The target is a BlaI/MecI/CopY family transcriptional regulator from Bacteroidota, or possibly one domain of it. The site is a largely helical surface bordered by strands and loops, and the binder is a nanobody.

Target sequence: MKSSKQENNTSEPTKSELEILQVLWQYGPSTVRFVNDKLNEQKREVNYMSTQKLMLIMLDKGFVTKDASQMTHIYKAAVDENKTKGFLLDRVVDNLFNGSASSLMMQLLGNKKISPEEMEEFKELIKKIDQKS

Starting nanobody: QVQLQESGGGLVQAGGSLRLSCAASGSTSSIKAMDWDRQAPGKQRELVATITRRGSTDYADSVKGRFTISRDNAKNTVYLQMNSLKPEDTAVYYCNAVTMLGDGSLFEYWGQGTQVTVSS

Structure prediction before any mutation:
């Protein structure tokens, strides 16, 4: 495999960049103002100028695209939510479970009582994954 | 460490022009974007213009069409060309360099500021 996924465009999003991507994945194409308002609702006070600067850096990195055809610019996520979440899970597995996805699964199964219905859904999912391997 | 040196401020008549410069030195390879911000007396600091490493730009609405940010990558210098100046553009203008730390948070370096005064 040569180079990263797309040089510099495939670097892992930072925590702050993921927060912005989550807004864009959840609400769709949005203005900087809308994103900043959602960050302030969900996390902590975030300066509007900081959100503006970070979203422009994210455009440069290829994490978002910008539609500048109207006076108010609209940003849209340009990286796949499921693939990005997959990378996050791999990071958690590597950093907290010593590379063992089964250890992560055992931790999840052990944290709370799992209903019989949830257990059956989980078993069916495992069968699905196994058949596709 | 990043060091920033602004120049080009001064007194100008309304309708006139000024060009601000900001030269960056030190650990300049870590810079992701450079900005011009301004602060008028009694007002909050506001972003005026920004330019990223790859040349993407953005401007405050109040300066669109009158101000242009540009960059000379070889000199690690950004410029702000200010045309059709108005008295409300009177402010201290600060150069800012945005870097990204290893944990992904932004860290900003600021210049000393340069005064721009637009007389009517």
């Amino acid at each position: 495999m040569k180079s990263s996924k797309q040089e510099n465009n495939t670097s892992e999003p930072t925590k702050s960049e993921l927060e912005i991507l989550q807004v864009l994945w959840q609400y769709g194409p949005s203005t900087v103002r809308f994103v900043n308002d959602k960050l302030n609702e969900q996390k902590r006070e975030v300066n509007y100028m900081s959100t503006q600067k970070l979203m422009l850096i994210m455009l440069d990195k290829g994490f978002v695209t910008k539609d500048a055809s109207q006076m108010t610019h609209i940003y849209k996520a340009a990286v796949d939510e499921n693939k990005t979440k997959g990378f996050l899970l791999d990071r958690v597995v590597d950093n907290l479970f010593n590379g063992s996805a089964s250890s992560l699964m055992m931790q999840l199964l052990g944290n709370k009582k799992i209903s019989p219905e949830e257990m059956e859904e989980f078993k069916e999912l495992i069968k699905k994954i196994d058949q596709k391997s | 460490q990043v060091q920033l040196q602004e120049s080009g401020g001064g007194l100008v008549q309304a309708g006139g022009s000024l060009r601000l410069s900001c030269a960056a030195s030190g650990s300049t390879s870590s810079i992701k974007a450079m900005d011009w911000d301004r602060q008028a007396p009694g007002k909050q600091r506001e972003l005026v213009a920004t330019i990223t490493r790859r040349g993407s730009t953005d401007y405050a609405d109040s300066v669109k069409g009158r101000f242009t940010i540009s960059r000379d990558n070889a000199k690690n210098t950004v410029y702000l060309q200010m045309n059709s100046l108005k008295p409300e553009d009177t402010a201290v203008y600060y150069c800012n360099a945005v870097t990204m730390l290893g944990d992904g948070s932004l860290f900003e370096y600021w210049g000393q500021g340069t005064q721009v005064t637009v007389s009517s």

Every structure and binding outcome here is computed, not measured. Numbering runs sequentially along each chain, without an antibody scheme. All mutations are in the nanobody, and each variant is built on and compared with the current lead, initially the starting design.

If the current lead acquires p.Leu106Ile, which way does binding move? Leu106, in CDR3, rests against the target's Leu54.

Prediction: Downward, most likely. The variant has no reliable pose. Isoleucine is similarly hydrophobic but branches nearer the backbone, so shape may matter here.

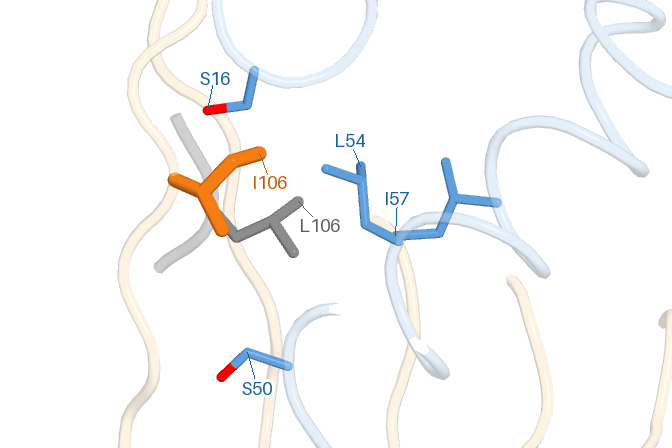
The p.Leu106Ile mutation near target Leu54 and Ile57, with the old side chain gray, the new one orange and target residues blue. In every panel, a dashed line is a polar contact in that particular model; some don't hold up in repeat predictions, and the text doesn't count them.

Good or bad for binding: p.Gly104Arg + p.Leu106Phe? In CDR3, Gly104 grazes target Thr14, while Leu106 meets target Leu54.

Prediction: Bad. No convincing pose emerges. Two bulkier residues may crowd the loop, though neither can be blamed alone.

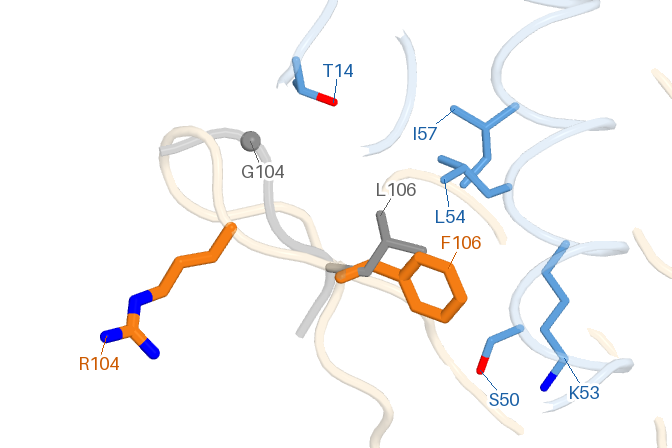
A close-up of p.Gly104Arg + p.Leu106Phe with target Thr14, Leu54 and Ile57.

Could p.Asp58Val cost the binder some of its grip? Asp58, in CDR2, hydrogen-bonds to target Gln52.

Prediction: Yes, the modelled grip loosens, and the pose becomes uncertain. Valine's side chain cannot hydrogen-bond, which suggests this position needs a polar group.

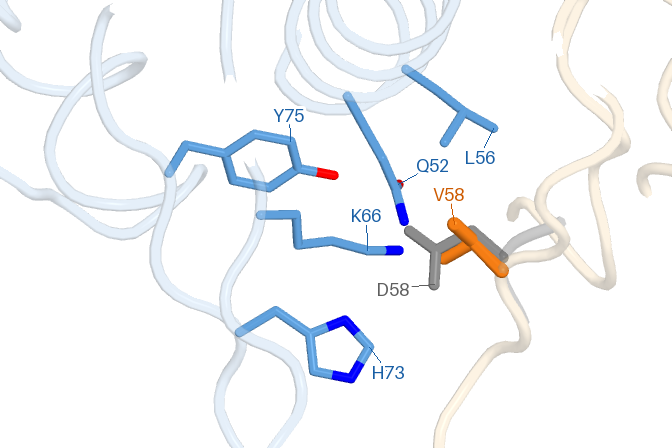
The p.Asp58Val variant laid onto the earlier pose, near target Gln52, Lys66 and His73.

Is binding diminished in the p.Gly104Tyr + p.Glu108Trp variant? Gly104 brushes target Thr14, and Glu108, also in CDR3, forms a salt bridge with target Lys53.

Prediction: Yes, diminished, with no dependable pose. Losing the charge pair is a plausible cause, but so is the bulk of either aromatic ring.

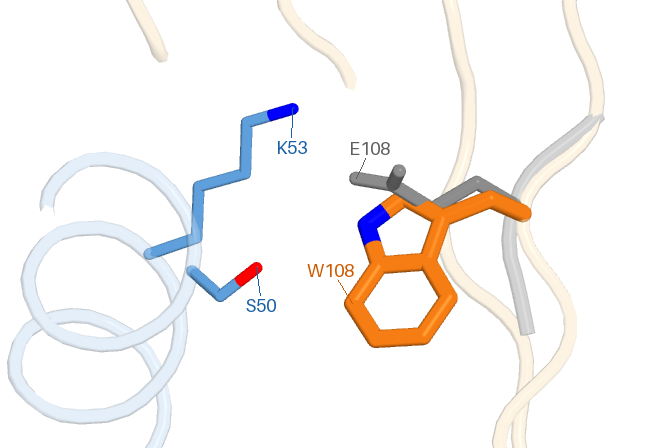
The p.Glu108Trp mutation laid onto the earlier pose, beside target Ser50 and Lys53.

Does p.Met100Ser make a better or a worse binder? Met100, in CDR3, lies against target Thr14 and Lys61.

Prediction: A worse binder, which cannot be placed with confidence. Small, polar serine probably fails to replace methionine's long nonpolar contact.

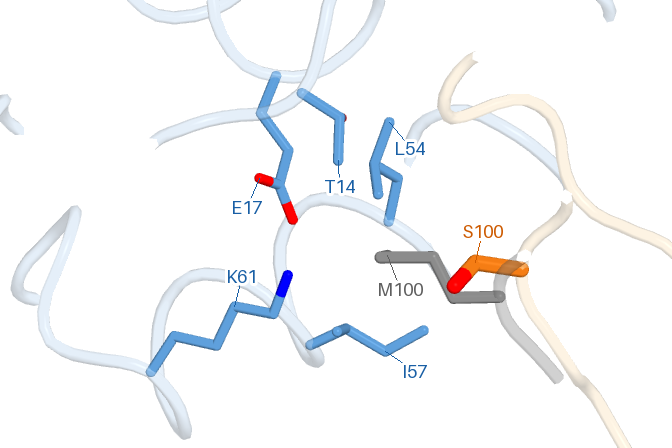
The p.Met100Ser mutation near target Thr14, Glu17 and Lys61.

Would p.Arg54Lys + p.Asp58Glu leave the nanobody binding any differently? In CDR2, Arg54 leans on target Asp60, and Asp58 hydrogen-bonds to target Gln52.

Prediction: Yes, more strongly, and this variant becomes the current lead. Lys54 still leans on Asp60 and adds hydrogen bonds involving both backbones. Glu58 forms a salt bridge with target Lys66, hydrogen-bonds to His73 and Tyr75, and touches Leu56 and His73.

Elsewhere, the backbone of binder Thr57 bonds to target Lys66, and binder Lys64 to the backbone of target Met71, while binder Asp37 loses its salt bridge with target Lys53. Glutamate's extra carbon plausibly brings its charge within reach of the strands, although the two mutations share the credit.

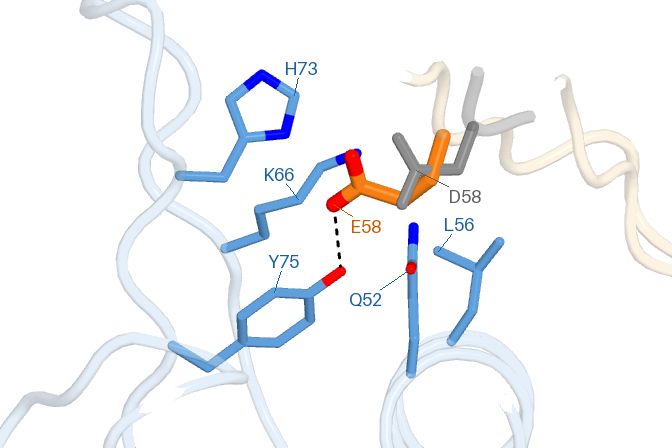
The p.Asp58Glu mutation with target Lys66, His73 and Tyr75.

Suppose the current lead gains p.Ser56Asn: which way does binding go? Ser56, in CDR2, now touches target Leu56 and hydrogen-bonds to Asp60.

Prediction: Upward, most likely, so the mutation is kept. Asn56 retains both contacts and also reaches target Leu59, while the backbone of binder Arg53 bonds to Asp60. The larger amide seems to cover more surface while remaining a hydrogen-bond donor.

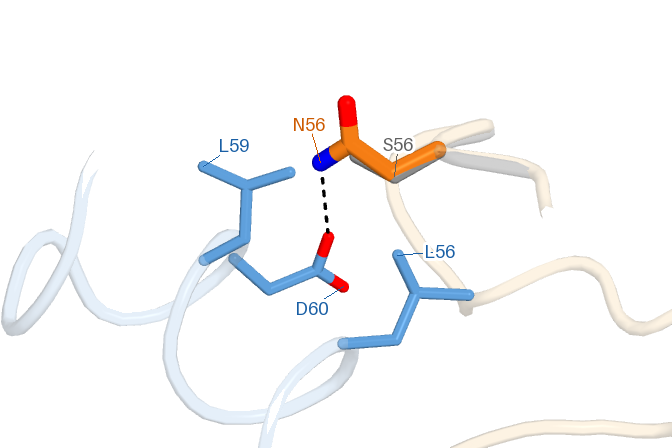
The p.Ser56Asn mutation with target Leu56, Leu59 and Asp60.

Good or bad for binding: p.Asp35Ser? Asp35, in CDR1, makes a salt bridge with target Lys53.

Prediction: Good, and the mutation joins the current lead. Ser35 hydrogen-bonds to Lys53, and binder Thr50 gains a hydrogen bond to target Gln52. With binder Glu108 already pairing with that lysine, a small neutral partner may fit better than another buried acid.

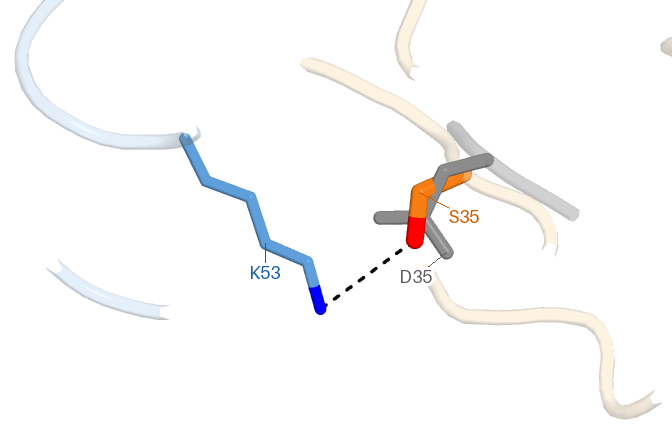
The p.Asp35Ser mutation beside target Lys53.

Could p.Gly102Ala loosen the binder's hold? Gly102, in CDR3, has no lasting contact with the target.

Prediction: No, the expected hold stays about as before, and the mutation is not kept. Alanine makes no lasting contact either, so its methyl group presumably lies clear of the interface.

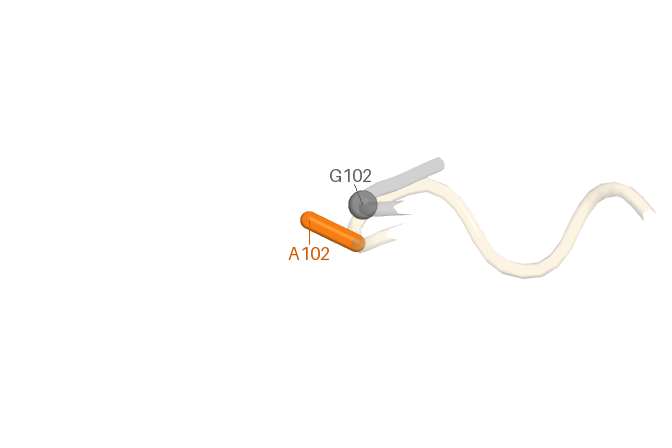
The p.Gly102Ala mutation, with no target residue close enough to draw.

Is binding reduced in the p.Asp103Arg variant? Asp103, in CDR3, does not consistently touch the target.

Prediction: No, it is essentially unchanged, and the current lead stands. Arg103 only skims target Thr14 and Lys15, probably too lightly for the charge reversal to matter.

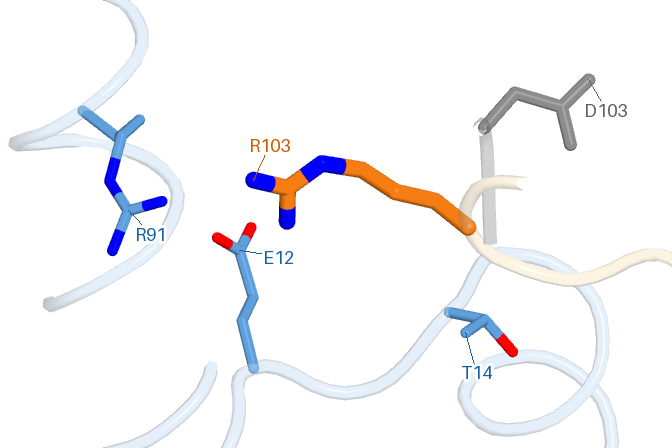
The p.Asp103Arg mutation with target Glu12, Thr14 and Arg91.

Does p.Glu58Val give a better binder or a worse one? Glu58 bonds to target Lys66, His73 and Tyr75 and rests against Gln52, Leu56 and His73.

Prediction: A worse one. Val58 keeps only the packing against Gln52 and Leu56. Binder Thr50 loses its bond to target Gln52, though binder Met100 picks up contact with target Thr14. Nonpolar contact apparently cannot replace the carboxylate's network.

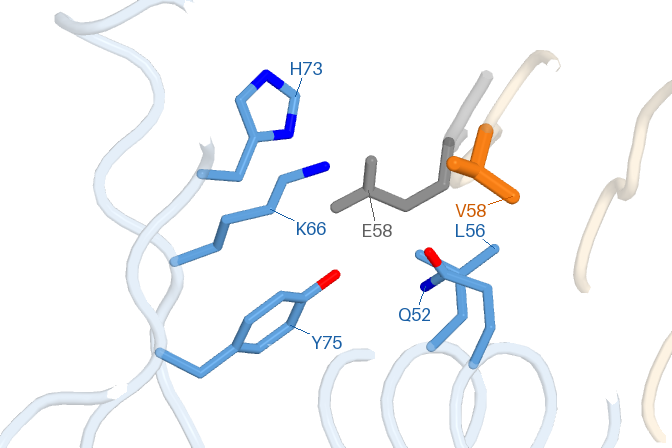
The p.Glu58Val mutation with target Gln52, Leu56, Lys66, His73 and Tyr75.

Would p.Ser35Gln + p.Thr57Phe change how the nanobody binds? Ser35 hydrogen-bonds to target Lys53, and Thr57, in CDR2, bonds through its backbone to target Lys66.

Prediction: Yes, it binds far more weakly. Gln35 merely touches Lys53, while Phe57 keeps the backbone bond. Three other contacts vanish: binder Ala33 with target Ile57, binder Thr50 with target Gln52, and binder Asn56 with target Leu56. Added bulk at either position may shift the binder out of place.

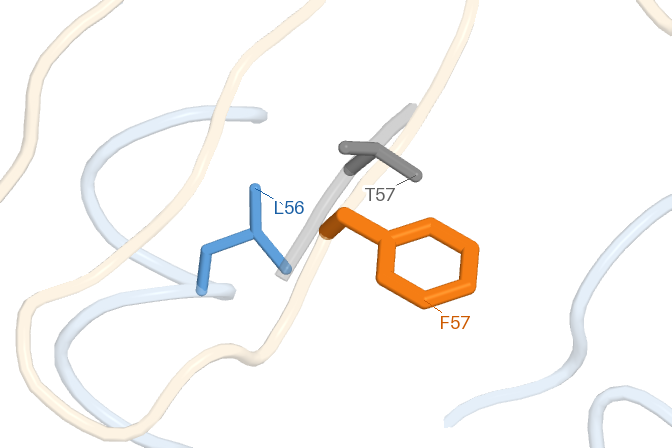
The p.Thr57Phe mutation near target Leu56.

With p.Asp103Arg + p.Ser105Thr added to the current lead, where does binding move? Neither CDR3 residue has a persistent target contact.

Prediction: Probably nowhere, and neither mutation is kept. Arg103 grazes target Thr14 and Thr105 makes no stable contact, suggesting that this stretch contributes little directly.

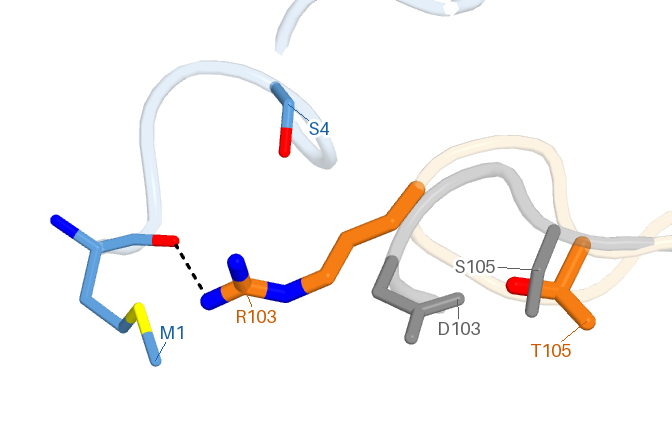
A close-up of p.Asp103Arg + p.Ser105Thr with target Met1 and Ser4.

Good or bad for binding: p.Glu58Ile + p.Leu106Ala? Glu58 bonds to target Lys66, His73 and Tyr75, and Leu106 sits against target Leu54.

Prediction: Very bad. Ile58 touches only target Leu56, and Ala106 no longer holds any contact. Binder Thr50 and Lys64 also lose their bonds to target Gln52 and Met71. Removing a polar anchor and a hydrophobic contact together likely explains the large drop, in unknown shares.

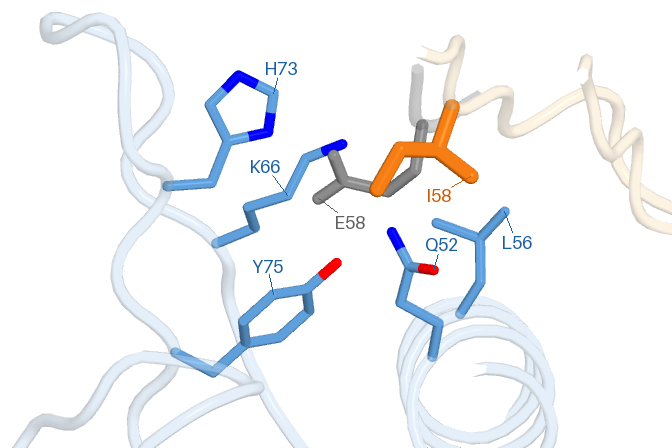
The p.Glu58Ile mutation with target Leu56, Lys66, His73 and Tyr75.

Could p.Thr52Asn cost the binder some grip? Thr52, in CDR2, nestles against target Leu56 and Asp60 and hydrogen-bonds to the latter.

Prediction: Yes, the computed grip loosens. Asn52 keeps those contacts and adds a bond to the Leu56 backbone, but binder Asn56 loses its packing against Leu56 and its bond to Asp60. The two amides may compete for the same space.

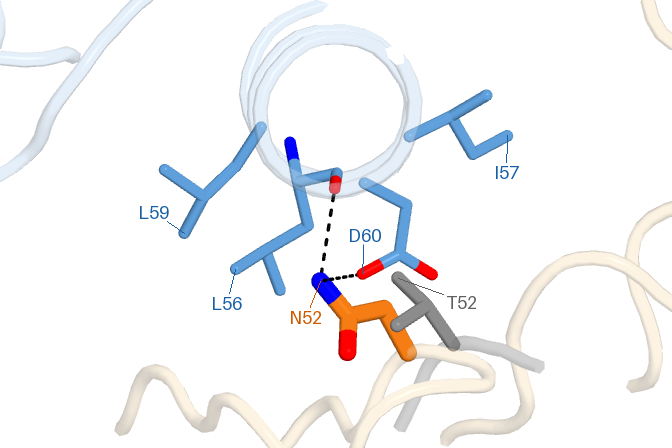
The p.Thr52Asn mutation with target Leu56, Leu59 and Asp60.

Is binding diminished in the p.Lys32Met variant? Lys32, in CDR1, lies against target Ile57.

Prediction: No, it stays comparable, and the mutation is not kept. Met32 makes the same contact, which suggests that the nonpolar stem matters more than the charge.

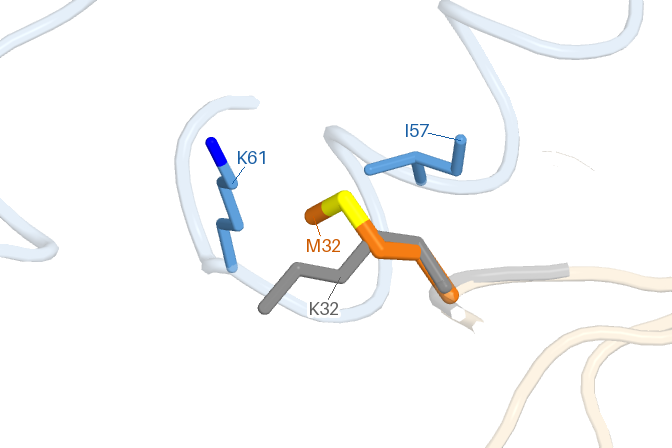
The p.Lys32Met mutation with target Ile57 and Lys61.

The best design overall carries p.Asp35Ser + p.Arg54Lys + p.Ser56Asn + p.Asp58Glu. It has a confidently modelled interface and is predicted to bind far better than the starting nanobody.

Final sequence: QVQLQESGGGLVQAGGSLRLSCAASGSTSSIKAMSWDRQAPGKQRELVATITRKGNTEYADSVKGRFTISRDNAKNTVYLQMNSLKPEDTAVYYCNAVTMLGDGSLFEYWGQGTQVTVSS

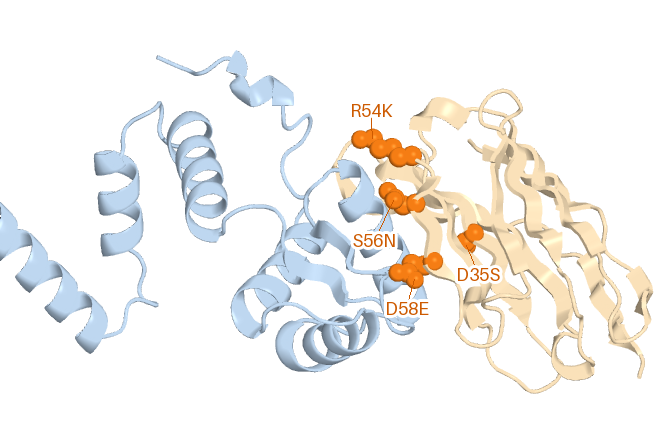
The final complex, with the target pale blue, the binder pale orange and side chains that differ from the start as orange spheres.

What does this target want from a binder? The predictions favor a polar CDR2, with Glu58 reaching target Lys66, His73 and Tyr75. Binder Thr52, Lys54 and Asn56 gather around target Asp60, and Thr52 and Asn56 also cover target Leu56. At target Lys53, the predictions favor a small hydrogen-bonding residue at binder position 35, accompanied in the final model by salt bridges from Asp37 and Glu108 and a hydrogen bond from Asn96.

Nonpolar contact comes from binder Leu106 on target Leu54, binder Lys32 and Ala33 on target Ile57, and framework Leu47 on target Met49 and Gln52. The modest changes tried at binder positions 32, 102, 103 and 105 make little predicted difference.

The predictions argue against hydrophobic residues at binder position 58, asparagine at 52 beside Asn56, and replacing Leu106. Serine at 100 also fares poorly in the starting design, although Met100 is not among the final contacts. Bulky replacements at 35, 57, 104 and 108 deserve caution, with the caveat that they are tested only in pairs.